Client: A phenylalanine sits on a strand of my target, near a pair of glutamates. The protein is a [ribosomal protein bS18]-alanine N-acetyltransferase from Porticoccaceae, and I have a 68-residue helical minibinder designed against it.

Target: MTDTDLVTVTEIEQQVTPHPWNQKQFQQSLESSHHCWTLESDGEVIGYYLYSLVVGEAEILNIAVAPNHQGKGFGKQLLEHCLQQASQSAQMIFLEVRASNFPAIQLYLHSDFNQIGERRDYYRTAHGSEDALVMAKELGNAAEDYGWNQ

Starting binder: SRELEERFLREFEPLRARYEAGNEEERRAIFRQAFALNRRYQREAGDPRFPLDLIEELFRAYWSYLFQ

Predicted complex (target, then binder):
């Protein structure tokens, strides 16, 4: 992801969530240590993800597919690329997801994420609030503790 | 079941105690052990929320420490 993607990413974001990030939030992530990626098809940005890395652990901050490209496996493709990138530097990865986002929850369960908690009334909605599920996945590498010689 | 919860607690309580006493590296290793333990019991119980009310405090403390 680069500065030239920010307008398109912000436009997609406004279409896929009731509480979209604004362009400044995406820009702040690009200026930070966050890992920010876009998925392109025919020169068009169709999806993106962002994760933070803290002390060998990762958190997915945002992941989305443009509405006209949903239901075609691109969400899985974004997630798999994200997990591959994070596994180079992290042993666990975390996310929060709306309890009503059943397609995303199923994708995460099929990718070996497990629910580890719940945040009541975490997301605002038009009719009040909604719970968040907290999910985690082990990236399955203890290499930082591995002795290479004896 | 209550039996399954009691068995979980017997395995979890030593991990919780070591977590509270541990340094940053020890806490990371203990979190991964607690995660694996909880995943095993969720599968055995056939319930993806089991036993979250018993372990969630440790999970929340750790990931809040990392990410707020």

Consultant: That is the target's Phe94, with Glu57 and Glu59, and your binder's second and third helices cover this face. Every structure and binding change here is computed from modelled interfaces, not measured. We compare each design with the reference, the best so far.

Client: What about tyrosine in place of the binder's Phe67, which touches the target's Val54, Glu57, Glu59 and Phe94?

Consultant: It is predicted to weaken binding. No reliable pose emerges, though the added hydroxyl may be awkward to bury there.

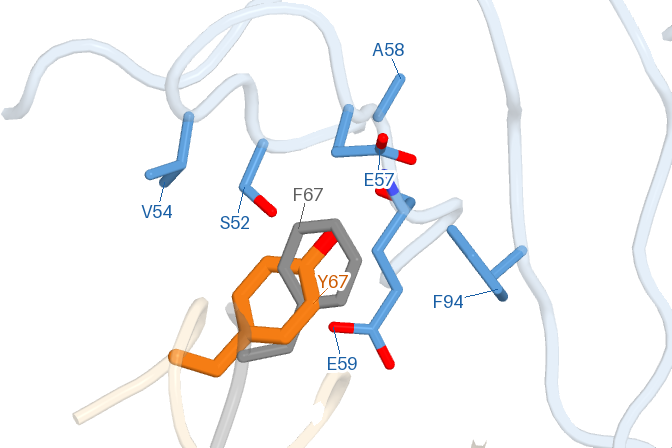
Tyrosine in place of Phe67 near Val54, Glu57, Glu59 and Phe94, with the old side chain gray, the new orange and the target's residues blue. Only one of the repeated predictions is pictured each time, with dashes for its possible hydrogen bonds; the text goes by what most predictions agree on, which may be fewer bonds.

Client: Aspartate in place of Glu56, with tyrosine in place of Phe59? Glu56 touches the target's Gly117 and hydrogen-bonds to Glu118's backbone, while Phe59 rests on its Ile116.

Consultant: The pair is predicted to strengthen binding and becomes the reference. Tyr59 stays on Ile116, Asp56 has no consistent contact, and the binder's Arg39 gains a hydrogen bond to the target's Asp112 backbone. Neither substitution can be credited alone.

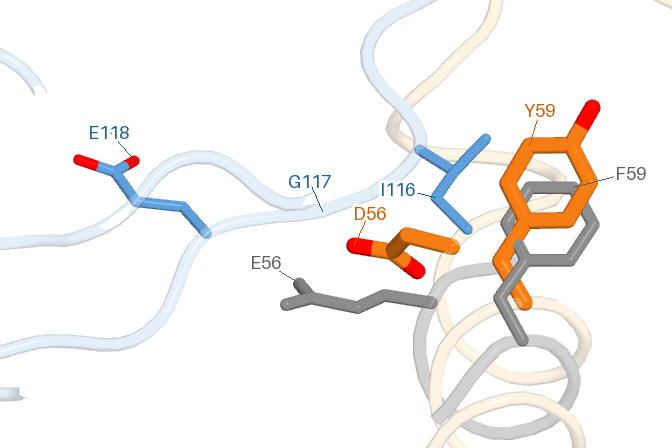
Aspartate in place of Glu56 and tyrosine in place of Phe59, beside the target's Ile116, Gly117 and Glu118.

Client: Alanine in place of both Arg39 and Ser64? The arginine bonds to the target's Asp112 and Asn114, and the serine has no regular partner.

Consultant: Expect them to weaken binding. Ala39 only grazes Asn114 and Ala64 stays free, so the lost salt bridge and hydrogen bonds are the likelier cause.

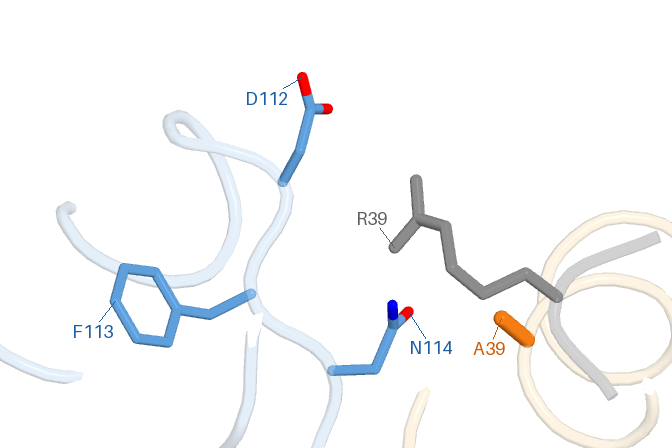
Alanine in place of Arg39, near the target's Asp112 and Asn114.

Client: Valine in place of Phe35, which spans the target's Met92, Asn114, Ile116, Ala136 and Lys137?

Consultant: That is predicted to weaken binding. Valine reaches only Met92 and Ile116, and contacts shift elsewhere. It is probably too small to fill this largely nonpolar patch.

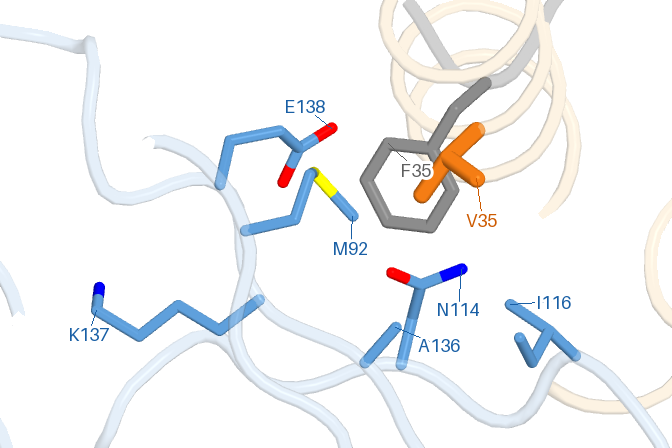
Valine in place of Phe35, among the target's Met92, Asn114, Ile116 and Ala136.

Client: Lysine in place of Leu52, and arginine in place of Phe67? Leu52 lies against the target's Gln115 and Ile116, and Phe67 against its Val54, Glu59 and Phe94.

Consultant: Binding is predicted to weaken sharply, with no dependable pose. Both put charge where nonpolar side chains were packed, and either could be responsible.

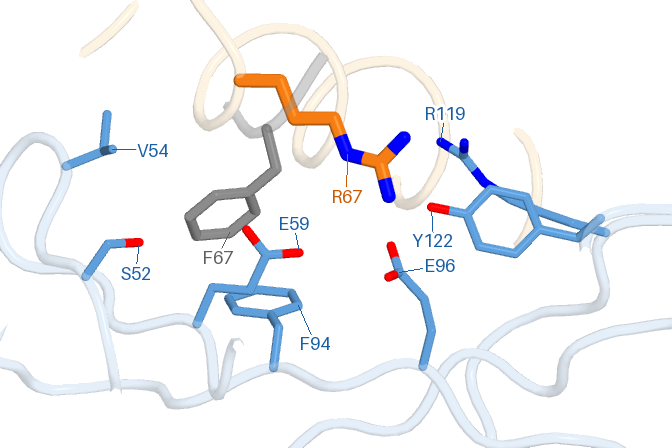
Arginine in place of Phe67, overlaid on the reference pose near the target's Val54, Glu59 and Phe94.

Client: Leucine in place of both Phe31 and Phe67? Each ring touches the target's Phe94.

Consultant: Together they are predicted to weaken binding greatly. The pose is uncertain, but Phe94 may need flat aromatic partners rather than just nonpolar ones.

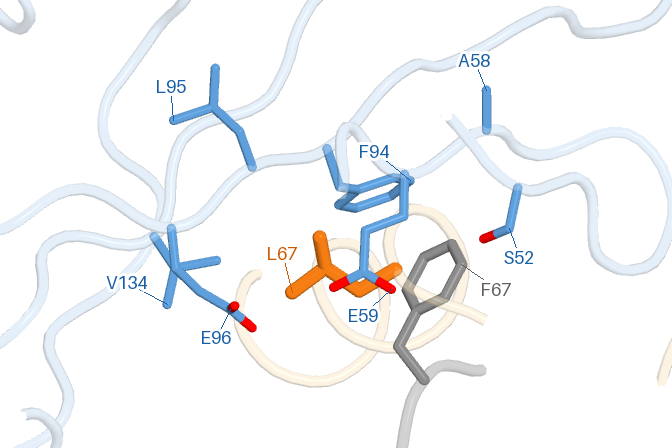
Leucine in place of Phe67, overlaid on the reference pose near the target's Glu59 and Phe94.

Client: Histidine in place of Gln42, which hydrogen-bonds to the target's Asn114?

Consultant: This alone is predicted to weaken binding severely, and the binder's placement becomes unclear. A rigid ring may not reproduce the reach and bonding geometry of glutamine's amide.

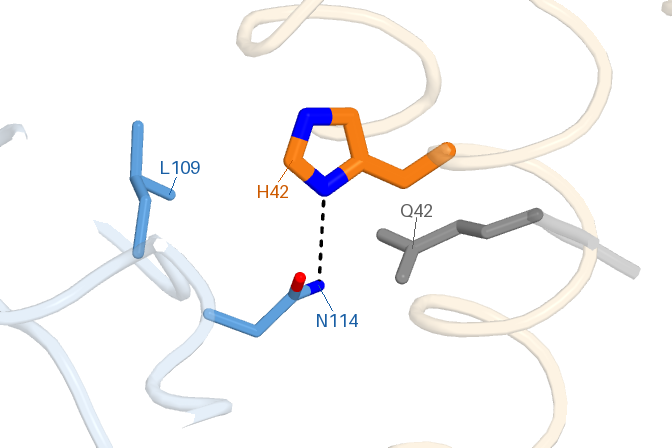
Histidine in place of Gln42, near the target's Leu109 and Asn114.

Client: Isoleucine in place of Phe31, plus phenylalanine in place of Leu66? Both old residues meet the target's Phe94, and Leu66 also meets its Glu57.

Consultant: The model expects them to weaken binding heavily and offers no trustworthy pose. Lost aromatic packing at 31, crowding at 66, or both could explain it.

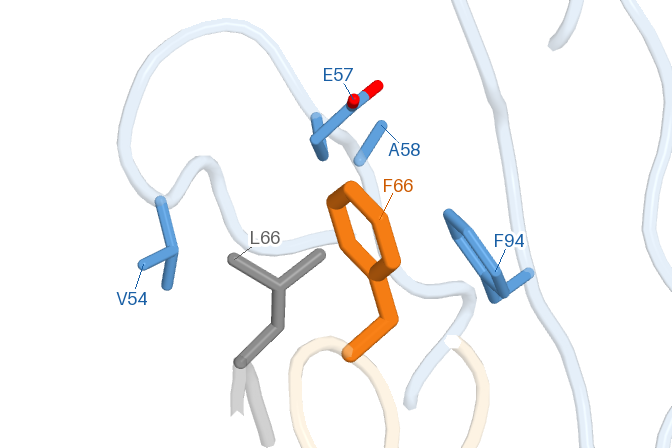
Phenylalanine in place of Leu66, overlaid on the reference pose near the target's Val54, Glu57 and Phe94.

Client: Arginine in place of Leu52, with phenylalanine in place of Tyr59? Both currently touch the target's Ile116, and Leu52 its Gln115 too.

Consultant: They are predicted to weaken binding, again without a settled pose. Position 52 may dislike positive charge, but neither lysine nor arginine comes alone, and the missing hydroxyl could matter.

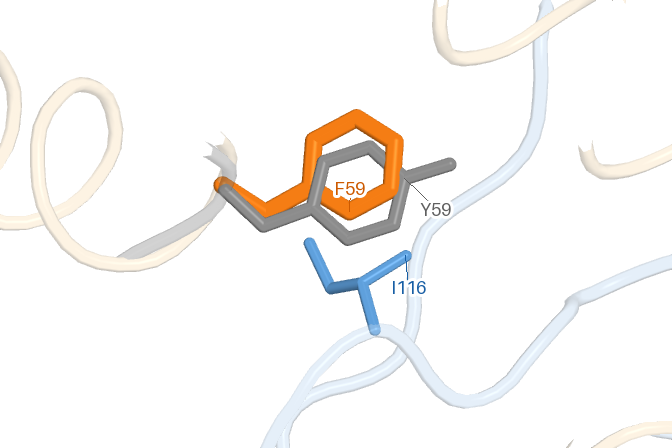
Phenylalanine in place of Tyr59, beside the target's Ile116.

Client: Alanine in place of Gln42, the hydrogen-bond partner of the target's Asn114?

Consultant: Predicted binding weakens drastically, and no firm pose remains. Alanine's side chain cannot form that bond. Taken with histidine, this suggests glutamine's amide is a specific anchor.

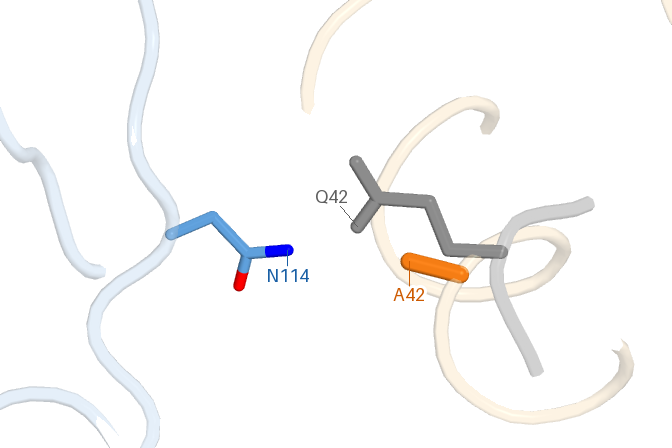
Alanine in place of Gln42, beside the target's Asn114.

Client: Glutamate in place of Asp53, and arginine in place of Trp63? Asp53 has no lasting contact, while Trp63 covers the target's Phe94, Glu96, Ile116, Arg119 and Val134.

Consultant: This design is predicted to strengthen binding, so it is the new reference. Arg63 trades that packing for a salt bridge with the target's Glu59, and the binder's Leu52 and Ile55 gain contact with the target's Gly117 and Ile116, respectively. Charge pairing is a plausible reason, though Glu53, still without a partner, may contribute.

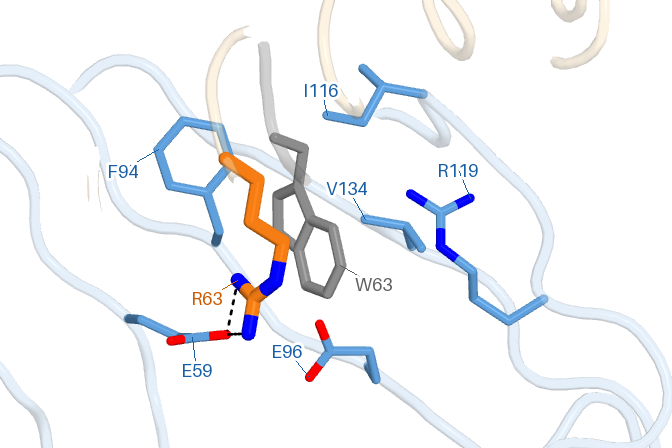
Arginine in place of Trp63, near the target's Glu59, Phe94, Glu96 and Arg119.

Client: Valine in place of Ile55, with tryptophan in place of Leu66? They touch the target's Ile116 and Glu57, respectively.

Consultant: The combination is predicted to weaken binding substantially. The valine merely brushes Ile116, and the tryptophan hardly reaches the target's Val54. One may be too short and the other too bulky to settle in.

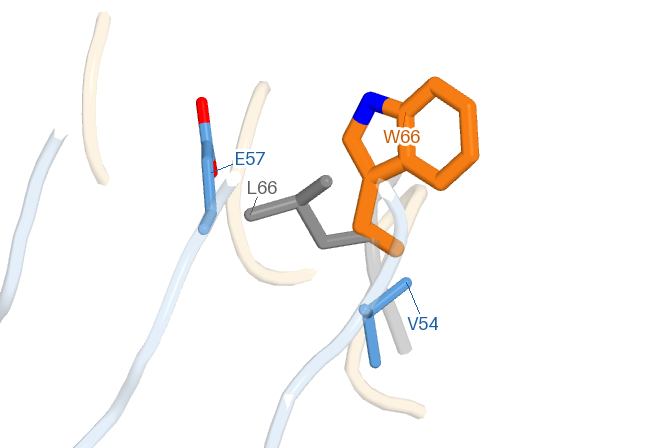
Tryptophan in place of Leu66, near the target's Val54 and Glu57.

Client: Glutamate in place of Arg39, and asparagine in place of Arg63? Arg39 hydrogen-bonds to the target's Asn114, and Arg63 pairs with its Glu59.

Consultant: These are predicted to weaken binding by a wide margin, leaving no credible pose. Asparagine cannot form the salt bridge, and glutamate may be repelled by the target's Asp112, but the effects cannot be separated.

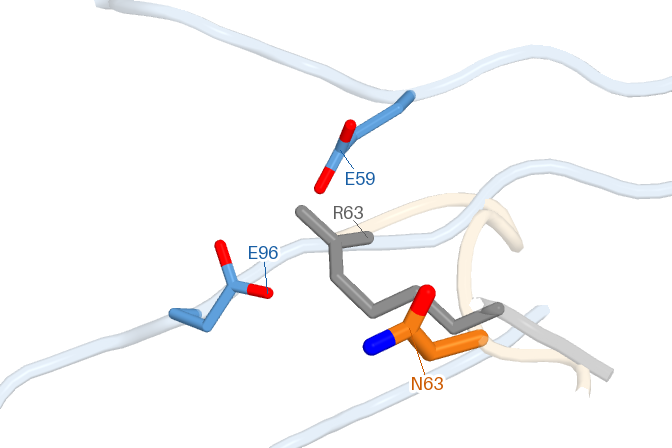
Asparagine in place of Arg63, overlaid on the reference pose near the target's Glu59 and Glu96.

Client: Histidine in place of Tyr62, which leans on the target's Glu57 and hydrogen-bonds to it?

Consultant: Histidine is predicted to strengthen binding, and joins the reference. It keeps the same contacts, so they do not explain the gain. Perhaps the smaller ring meets the carboxylate more comfortably.

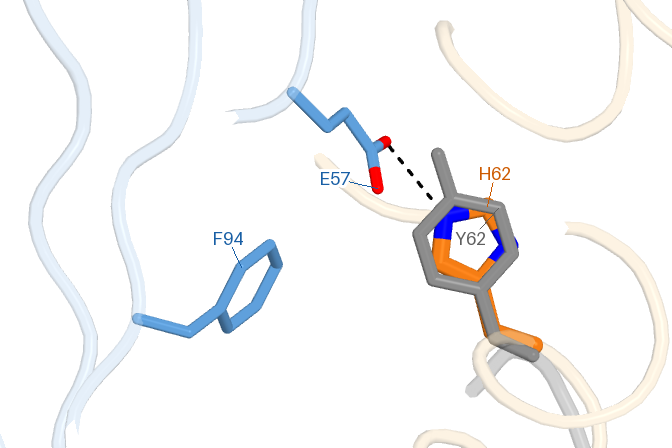
Histidine in place of Tyr62, near the target's Glu57 and Phe94.

Client: Tyrosine in place of Arg63, the salt-bridge partner of the target's Glu59?

Consultant: The prediction is that it weakens binding markedly. Tyrosine turns toward the target's Ile116, Gly117 and Val134 and hydrogen-bonds to Glu118's backbone, but the salt bridge is gone. As with tryptophan and asparagine, a neutral side chain seems to serve less well here.

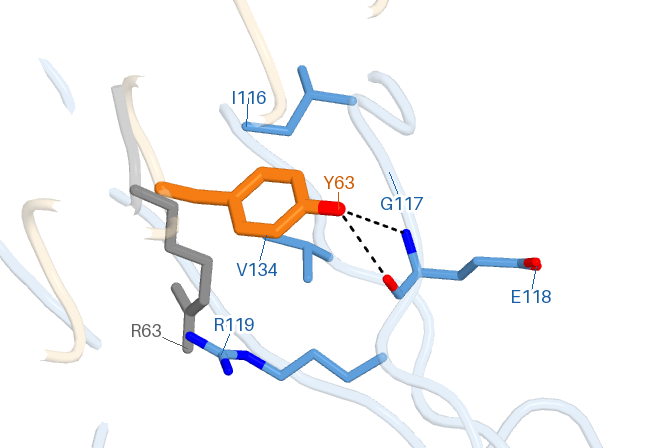
Tyrosine in place of Arg63, with the old binder overlaid on the new pose, near the target's Ile116, Glu118 and Val134.

Client: Alanine in place of Pro51, a loop residue with no persistent target contact?

Consultant: It is predicted to strengthen binding and is carried into the reference. Alanine has no steady contact either, so the interface gives no explanation. A freer loop might let the third helix sit better.

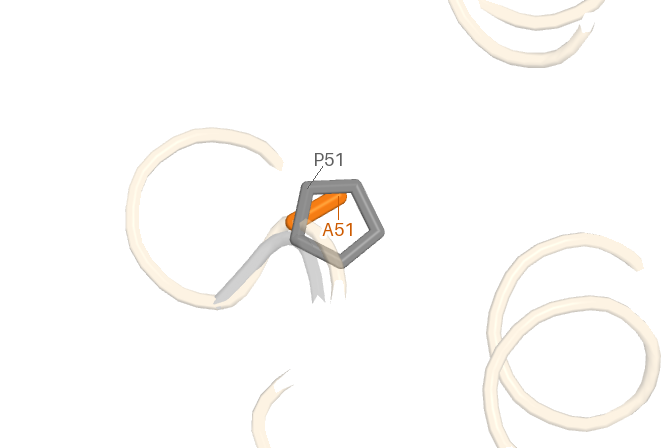
Alanine in place of Pro51, with no target residue close enough to draw.

Client: Alanine in place of Asp56? In this reference, Asp56 touches the target's Gly117, hydrogen-bonds to the backbones of Ile116 and Glu118, and forms a salt bridge with Arg119.

Consultant: That substitution is predicted to weaken binding. Alanine only skims Ile116 and Gly117, and the binder's Arg63 ends up near the target's like-charged Arg119. The carboxylate probably both grips this strand and offsets the positive charge nearby.

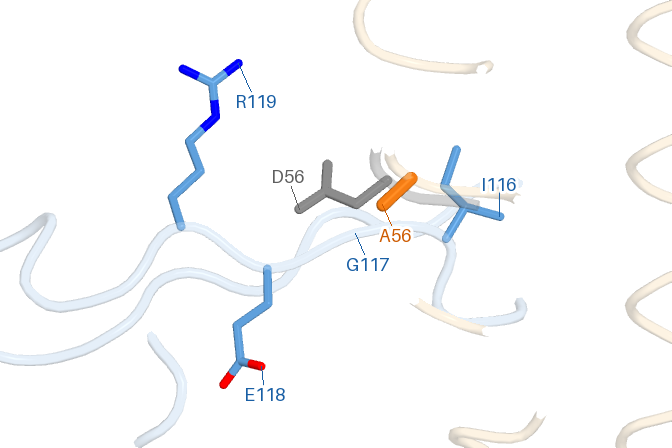
Alanine in place of Asp56, beside the target's Ile116, Gly117, Glu118 and Arg119.

Client: Which design comes out best overall?

Consultant: The one carrying Ala51, Glu53, Asp56, Tyr59, His62 and Arg63. It is predicted to bind far more strongly than the start, with a confidently modelled interface.

Final binder: SRELEERFLREFEPLRARYEAGNEEERRAIFRQAFALNRRYQREAGDPRFALELIDELYRAHRSYLFQ

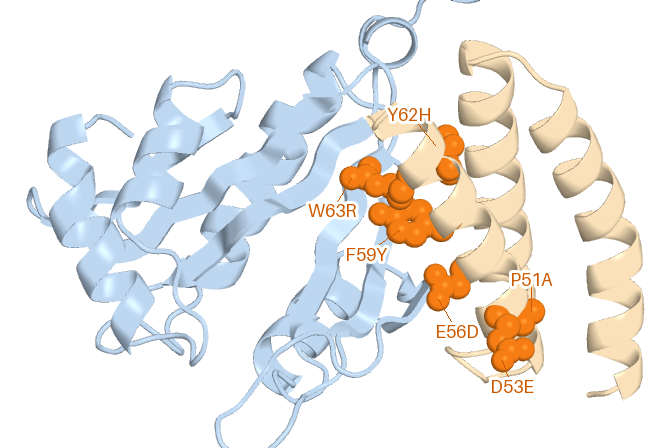
The final complex, with the target pale blue, the binder pale orange and the side chains that differ from the start as orange spheres.

Client: So what does this target want from a binder?

Consultant: The predictions favor a nonpolar center with well-matched polar edges. In the center, the binder's Phe31 and Phe35 cover the target's Phe94, Met92 and Ala136, while Leu52, Ile55 and Tyr59 gather on the target's Ile116. At the edges, they favor glutamine at 42 and probably arginine at 39 for the target's Asn114, aspartate at 56 for its Glu118 backbone and Arg119, histidine at 62 for its Glu57, and arginine at 63 for its Glu59. Alanine suits loop position 51, and phenylalanine remains preferred at 67 despite having no steady contact in the final model.

They argue against shrinking 35, replacing Gln42 or removing the charge at 56 or 63. Aliphatic residues at 31, positive charge at 52 and aromatic bulk at 66 also look unfavorable, though that evidence comes only from paired substitutions.